Designing an antibody Fv against a KTSC domain-containing protein from Verrucomicrobiota

Target sequence (residues carry no prefix): MPRQPVQSTAIAKIGYSKHRHILEIEFVNGAVYRYLDVPPAIYRGLMSAGSKAQFYDFNVKGHYRSIPIRPLQKQQVPAKNHSD

Starting Fv (heavy chain H: and light chain L:, each numbered sequentially): VH: EVQLQQSGPELVQPGASVKISCKTSGYTLTSHAIHWVKQSHGKSLEWIGGIFTHDGKASYKQSFKDKATLTVDKSSSTAYMELNSLTSEDSAVYYCATFTNGYWGQGTLVTVSA VL: DILLTQSPAILSVSPGERVSFSCRASQSVEDDLHWFQQRINGSPRLLIEYASILASGIPSRFSGSGSGTDFTLTINSVESEDIADYYCQQQYSDPYTFGSGTKLEIK

Modelled complex:
Amino acid sequence: MPRQPVQSTAIAKIGYSKHRHILEIEFVNGAVYRYLDVPPAIYRGLMSAGSKAQFYDFNVKGHYRSIPIRPLQKQQVPAKNHSD
Amino acid sequence: EVQLQQSGPELVQPGASVKISCKTSGYTLTSHAIHWVKQSHGKSLEWIGGIFTHDGKASYKQSFKDKATLTVDKSSSTAYMELNSLTSEDSAVYYCATFTNGYWGQGTLVTVSA
Amino acid sequence: DILLTQSPAILSVSPGERVSFSCRASQSVEDDLHWFQQRINGSPRLLIEYASILASGIPSRFSGSGSGTDFTLTINSVESEDIADYYCQQQYSDPYTFGSGTKLEIK
Repeated sequence: MPRQPVQSTAIAKIGYSKHRHILEIEFVNGAVYRYLDVPPAIYRGLMSAGSKAQFYDFNVKGHYRSIPIRPLQKQQVPAKNHSD
Repeated sequence: EVQLQQSGPELVQPGASVKISCKTSGYTLTSHAIHWVKQSHGKSLEWIGGIFTHDGKASYKQSFKDKATLTVDKSSSTAYMELNSLTSEDSAVYYCATFTNGYWGQGTLVTVSA
Repeated sequence: DILLTQSPAILSVSPGERVSFSCRASQSVEDDLHWFQQRINGSPRLLIEYASILASGIPSRFSGSGSGTDFTLTINSVESEDIADYYCQQQYSDPYTFGSGTKLEIK
């Protein structure tokens, strides 16, 4: 599912499948969650929200079944750019 | 725990209509979809359509668009499927299900007899 | 419509054997492929969702793998309670479709 970048301190990318009613959220820490049975109106509200993080916390988190597609994976040690 | 309770078996004549109910209990999430599936004797499962409980918006497999009508009564947490103009080919067990949560009703046997 | 082809139609194995069920899609369904068990006179029961995620309450002897068009359900050590029909289902595209099923028999 394609995800598009968004302006947020907590959320990096958002994807939505209109036909499947699946919302995918990629967080700035690299975690990706898939939310099931999400109405299109919730997606539209999230995309138009002034604070996407706040909208997510109030309207999405805990309201829909979620599946961790990519668990929190922060702490990728940067490769030493020694010689390329 | 979530349960989907369907209405009992139906014995009907050709040309009649039947309305099957599916009551959801124990569900705590804001929204879900109720899907309907046909299983003829000795046959595989066939998706009929689904309805989103939040707004009542339904989608149908093309072959069922003129056969089935899906509705939901949000206040009673009950979804319905009406089958019209019944023929012997409509004799089957019909299930309601929440695909994304894996809960299925017990099935409703519809028998269309001459 | 996306056709799901399950093979073989019948699997006959002894208790404790490893068994694998095949499901092939006519076009990519990404990971939106799910596995169900149906015992005689029972309703379908979700085993695996999104190709590889074990559903709640399902024994760990069940596992799923694959993506795109080729998917596998595996029972590591078959038990007598596993006698059932097994179906794959895609939820990637309307209309949602099921495979024709594979019957598991225990010798």

All structures and binding effects here are computed, not measured.

1. Q: In CDR-H1, H:L29 rests against Y64 and R65, and in CDR-L1, L:D31 forms a salt bridge with R34. Would H:L29D/L:D31T be a gain or a loss for binding? A: A large predicted loss. The variant has no reliable pose. Threonine cannot supply the charge that pairs with R34, and aspartate replaces a nonpolar contact, so either change could contribute.

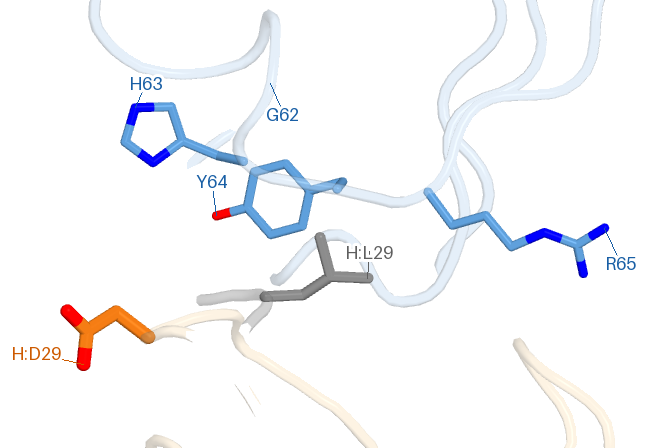
H:L29D laid onto the parent's pose near target H63, Y64 and R65, with the old side chain gray, the new one orange and target residues blue. Here and below, any dashes link polar atoms that lie close in one sampled model; the discussion ignores those that don't recur across predictions.

2. Q: H:N101 in CDR-H3 grazes R65, and L:Q91 in CDR-L3 grazes R20. Does H:N101E/L:Q91K weaken or strengthen binding? A: Neither; predicted binding is about steady, and the parent stays. Both new side chains remain marginal, although L:D94 picks up packing and a backbone hydrogen bond with H19. Charges that hardly engage the target probably matter little.

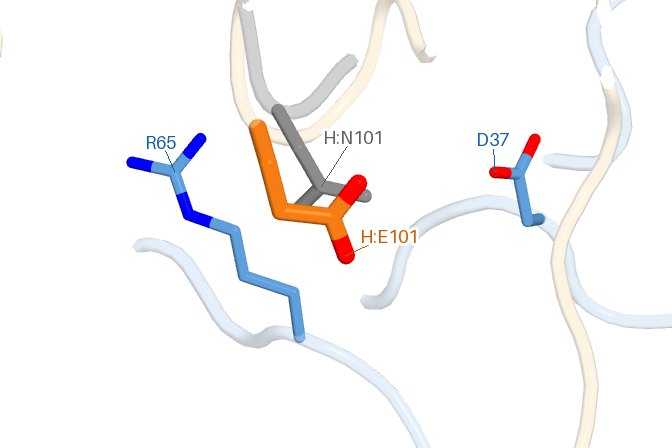
H:N101E with target D37 and R65.

3. Q: H:A33 in CDR-H1 only brushes D37, while H:F52 in CDR-H2 lies against H21 and D37. Is H:A33T/H:F52V a stronger binder? A: No, it is predicted to be weaker, and its placement is uncertain. Valine may be too short to replace the ring's packing, or branched threonine may crowd D37.

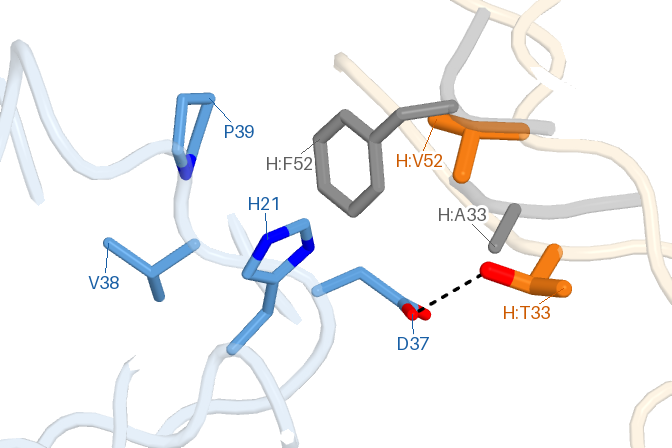
H:A33T/H:F52V with target H21, D37 and P39.

4. Q: H:S31 in CDR-H1 sits against P39, and L:D31 pairs with R34. Would H:S31I/L:D31R be a gain or a loss? A: A predicted loss, with no dependable pose. Arginine puts a positive charge where an acid faced R34, which suggests repulsion, though the bulkier isoleucine may also fit poorly.

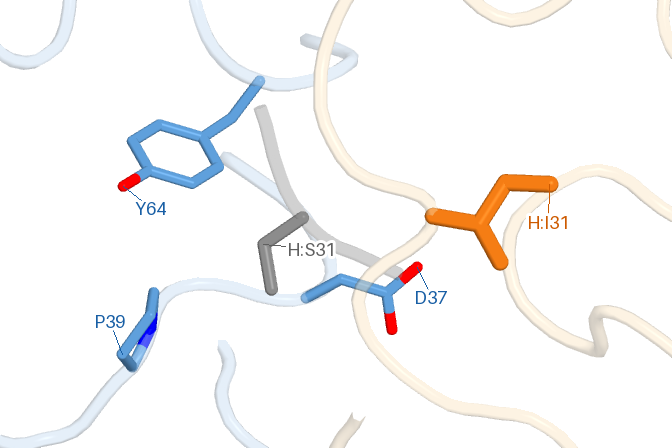
H:S31I laid onto the parent's pose near target D37, P39 and Y64.

5. Q: H:N101 is at the edge of R65, and L:Y92 in CDR-L3 leans on R20. Does H:N101W/L:Y92Q weaken or strengthen binding? A: It weakens predicted binding greatly, and the model cannot place the Fv with confidence. Tryptophan may be too large for its position, and glutamine gives up a flat surface against the arginine. Their effects cannot be separated.

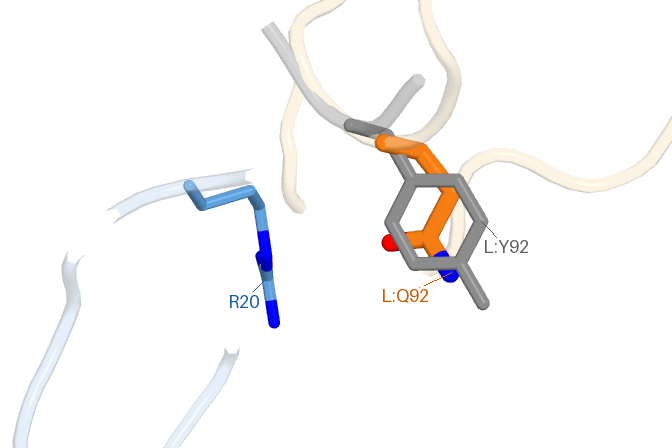
L:Y92Q laid onto the parent's pose near target R20.

6. Q: L:Y50 in CDR-L2 covers the strand residues R34, L36 and I67, and L:Y92 contacts R20. Is L:Y50V/L:Y92E a stronger binder? A: No, it is predicted to be far weaker, without a trustworthy pose. Two rings go at once. Valine probably cannot span the largely nonpolar strand patch, and an acid near R20 does not rescue the variant.

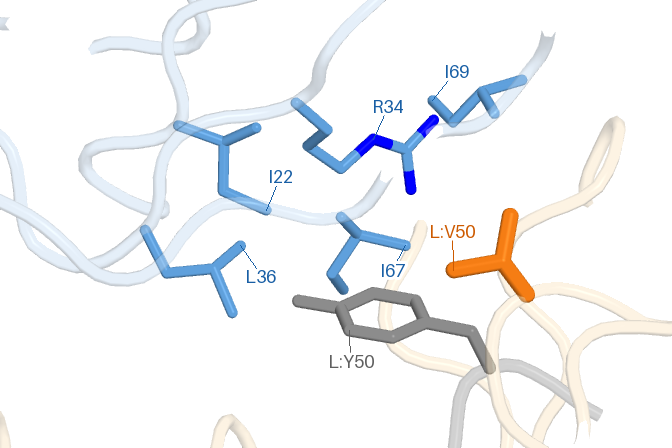
L:Y50V with target I22, R34, L36 and I67.

7. Q: With H:N101 skimming R65 and L:Y92 against R20, would H:N101I/L:Y92D be a gain or a loss? A: A predicted loss. H:I101 now packs against R65 and H:A33 gains a backbone hydrogen bond to D37, but L:D92 scarcely reaches H19 or R20, and H:S31 leaves P39. Aspartate seems too short to make use of the nearby positive charge.

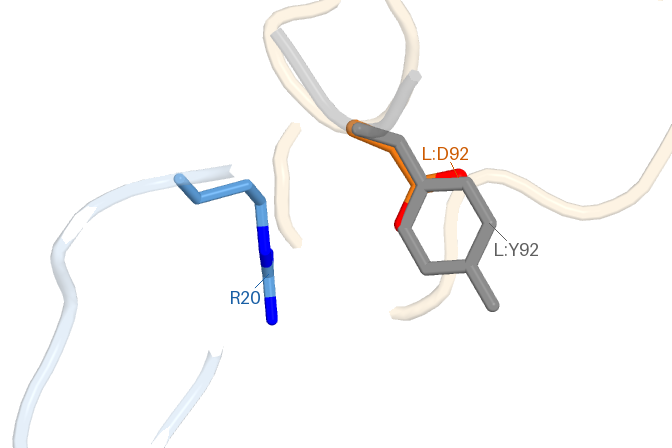
L:Y92D with target R20.

8. Q: L:D32 in CDR-L1 forms a salt bridge with R20, the arginine that L:Y92 also touches. Does L:D32R/L:Y92I weaken or strengthen binding? A: It weakens predicted binding sharply, leaving no credible pose. Both contacts with R20 are altered together, and turning an attractive charge into a repulsive one is a plausible cause.

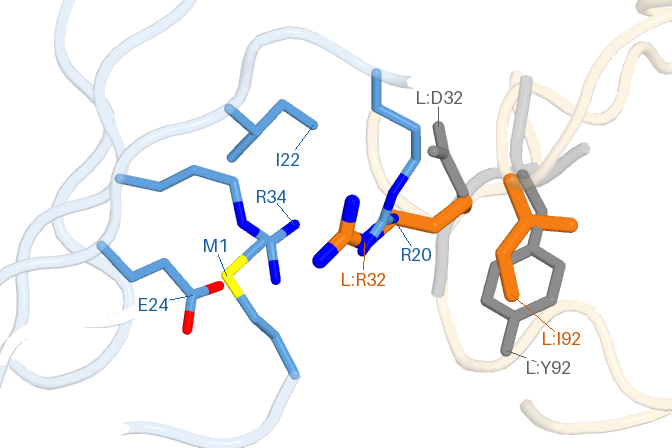
L:D32R/L:Y92I laid onto the parent's pose near target R20, I22, E24 and R34.

9. Q: H:A33 makes only glancing contact with D37, and L:Y50 lies across R34, L36 and I67. Is H:A33S/L:Y50F a stronger binder? A: Yes, it is predicted to be stronger and becomes the parent. H:S33 hydrogen-bonds to D37 through both backbone and side chain, and L:F50 keeps the old contacts while adding I22. A small hydroxyl likely suits the aspartate, and a ring without one likely suits the nonpolar patch. Either or both may account for the gain.

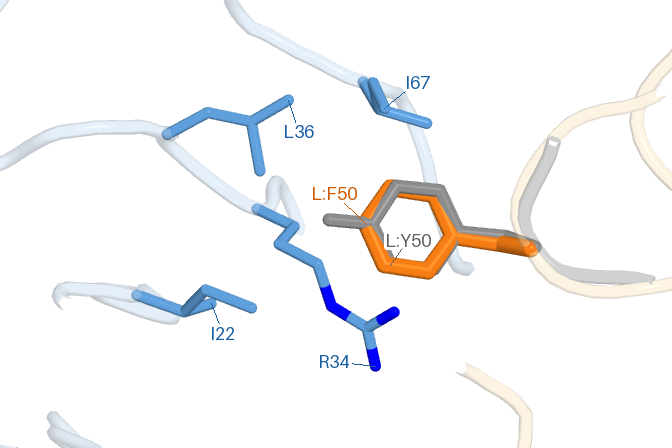
L:Y50F with target I22, R34, L36 and I67.

10. Q: H:L29 packs against Y64 and R65, and L:D31 bridges to R34. Would H:L29M/L:D31E be a gain or a loss? A: A predicted loss, so the parent stays. L:E31 keeps the salt bridge, but H:M29 finds no lasting contact. H:T30 loses its packing and hydrogen bonds with H63, while H:S31 gains a bond to that residue's backbone. The cost may lie in this rearrangement of CDR-H1 or in the longer acid's fit.

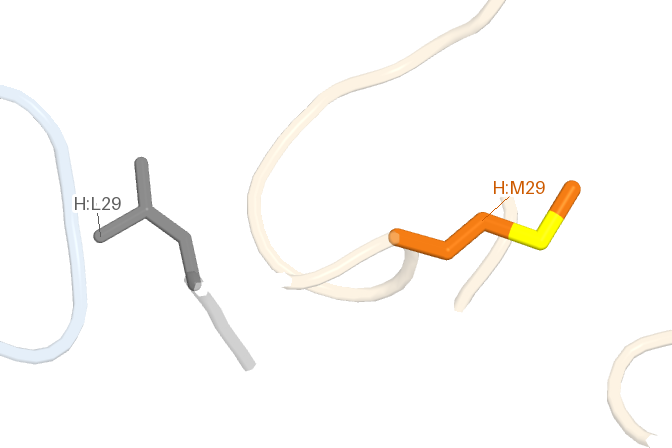
H:L29M, with the parent laid onto the variant's pose.

11. Q: In the current parent, H:H54 in CDR-H2 just reaches P39, and L:Y92 only brushes R20. Does H:H54Y/L:Y92K weaken or strengthen binding? A: It strengthens predicted binding, and both changes carry forward. H:Y54 and H:F52 now pack against P39. L:K92 and L:Q91 make backbone hydrogen bonds to H19, and L:Q91 also bonds to R20. H:T30 gives up packing and one hydrogen bond with H63, and H:S31 leaves Y64. Aromatic rings often sit well on proline, which may help here, whereas the lysine's contact does not use its charge.

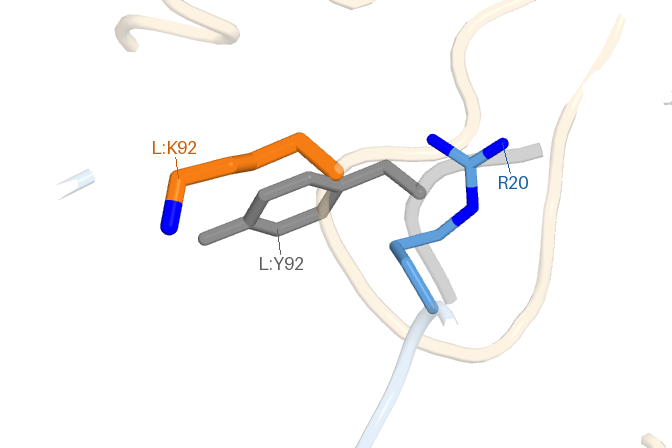
L:Y92K with target R20.

12. Q: H:L29 still rests on Y64 and R65, and L:S93 in CDR-L3 grazes H19. Is H:L29A/L:S93D a stronger binder? A: No, it is predicted to bind about as well, and the parent stays. H:A29 has no stable contact, L:D93 remains peripheral, and H:Y27 gains a hydrogen bond to D37. The leucine's packing appears dispensable or replaceable, so its absence alone may not explain variants 1 and 10.

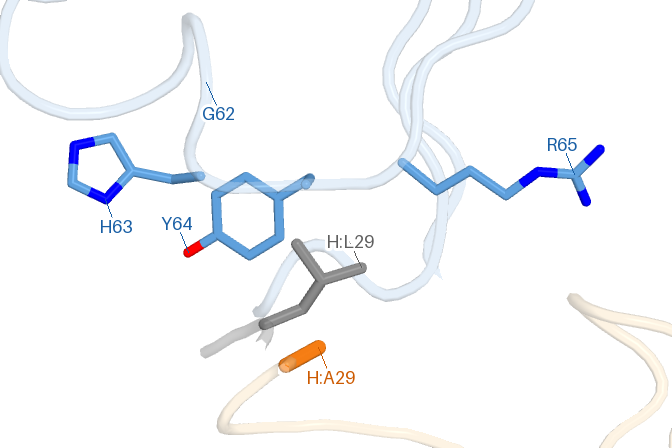
H:L29A with target H63, Y64 and R65.

13. Q: H:T100 in CDR-H3 packs against L36 and D37, hydrogen-bonds to D37 and makes a backbone hydrogen bond to R65. L:Y96 in CDR-L3 lies against H19. Would H:T100S/L:Y96Q be a gain or a loss? A: A predicted gain, giving a new parent. H:S100 keeps both hydrogen bonds and the L36 contact but no longer packs on D37, while L:Q96 has no consistent contact. L:D32 gains packing with R20, and L:Q91 loses its bond to H19. These contacts do not clearly explain the improvement.

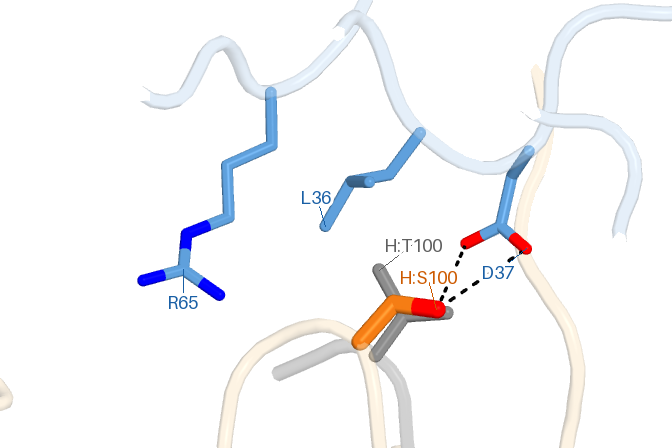
H:T100S with target L36, D37 and R65.

14. Q: H:S31 now hydrogen-bonds to the backbone of D37, and L:I53 in CDR-L2 skims I67. Does H:S31I/L:I53T weaken or strengthen binding? A: It weakens predicted binding, and neither change is kept. H:I31 makes no steady contact, and L:T53 stays marginal. H:L29 leaves Y64 and R65 as H:H32 settles against D37 and Y64. Isoleucine's side chain cannot hydrogen-bond, a likely cost that also fits variant 4.

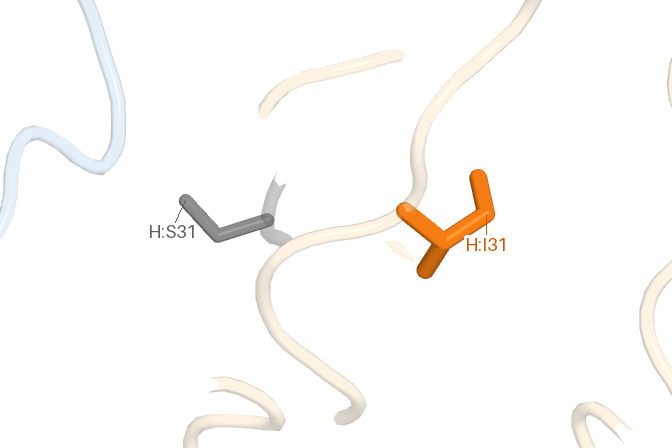
H:S31I, with the parent laid onto the variant's pose.

15. Q: H:Y54 sits on P39, and L:K92 makes a backbone hydrogen bond to H19. Is H:Y54W/L:K92Y a stronger binder? A: Yes, it is predicted to be stronger and becomes the parent. H:W54 spans H21, D37 and P39, as H:F52 gives up the latter two. The restored L:Y92 keeps the backbone bond and packs against R20. L:E30 gains a salt bridge to R20, though L:D32 loses its packing there. Broader ring coverage and better pairing around R20 may both contribute.

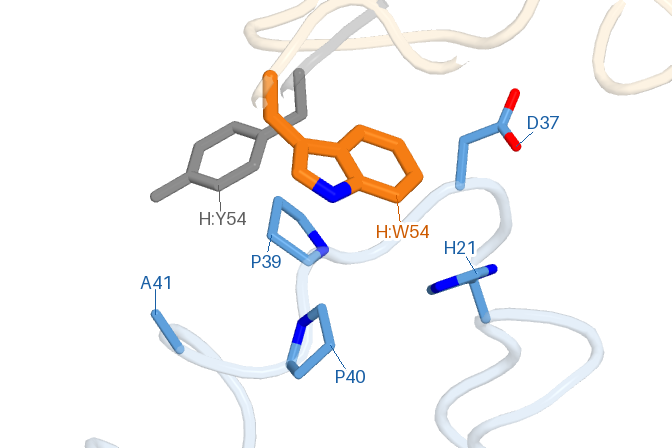
H:Y54W with target H21, D37 and P39.

16. Q: L:E30 in CDR-L1 pairs with R20, and L:Y92 touches both R20 and H19. Would L:E30F/L:Y92W be a gain or a loss? A: A predicted loss, so the parent stays. L:F30 makes no sustained contact, and L:W92 retains only the backbone bond to H19. H:W54 loses H21 and D37, and H:S33 loses its backbone bond to D37. H:F52 regains D37 and P39, and H:T30 bonds to the backbone of H63. Removing two partners from R20 probably outweighs these additions.

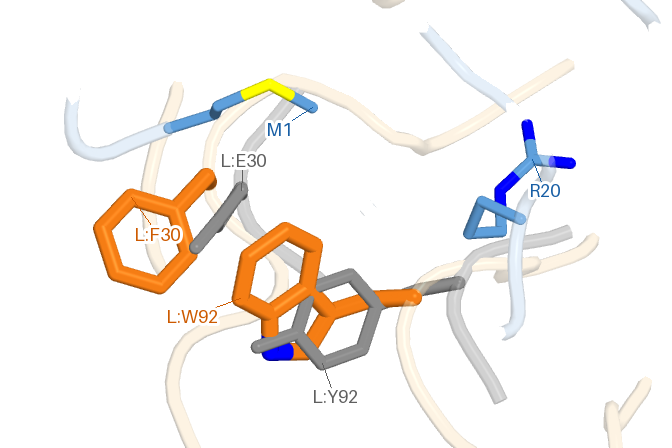
L:E30F/L:Y92W with target M1 and R20.

The best design overall is variant 15, which differs from the start by H:A33S/H:H54W/H:T100S/L:Y50F/L:Y96Q. It has a confidently modelled interface and is predicted to bind far better than the starting Fv.

Final sequence: VH: EVQLQQSGPELVQPGASVKISCKTSGYTLTSHSIHWVKQSHGKSLEWIGGIFTWDGKASYKQSFKDKATLTVDKSSSTAYMELNSLTSEDSAVYYCATFSNGYWGQGTLVTVSA VL: DILLTQSPAILSVSPGERVSFSCRASQSVEDDLHWFQQRINGSPRLLIEFASILASGIPSRFSGSGSGTDFTLTINSVESEDIADYYCQQQYSDPQTFGSGTKLEIK

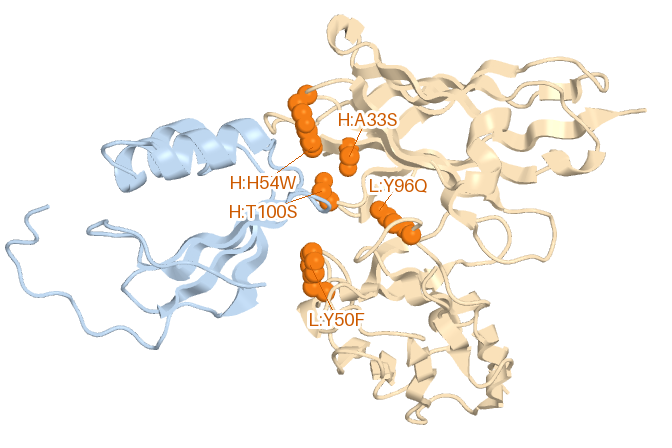
The final complex, with the target pale blue, the Fv pale orange and side chains that differ from the start as orange spheres.

Because changes came in pairs, the preferences at single positions are inferences. The predictions favor acids facing the target's arginines: L:E30 and L:D32 at R20, L:D31 at R34 and the unvaried framework residue L:E49 at R65. They favor rings on the broader surfaces: L:F50 over I22, R34, L36 and I67, H:F52 on H21, H:W54 across H21, D37 and P39, and L:Y92 against R20, although lysine also appears there in an improved variant. Around D37 they favor small hydrogen-bonding side chains, with serine at H:31, H:33 and H:100. H:T30 and H:L29 hold the loop from H63 to R65, though the leucine seems less essential.

The predictions argue against reversing or removing the CDR-L1 charges, shrinking the rings at H:52 or L:50 to valine, and placing isoleucine at H:31. Even a matching charge is no guarantee, since the variants with an acid at L:92 or the longer glutamate at L:31 are all predicted to bind more weakly.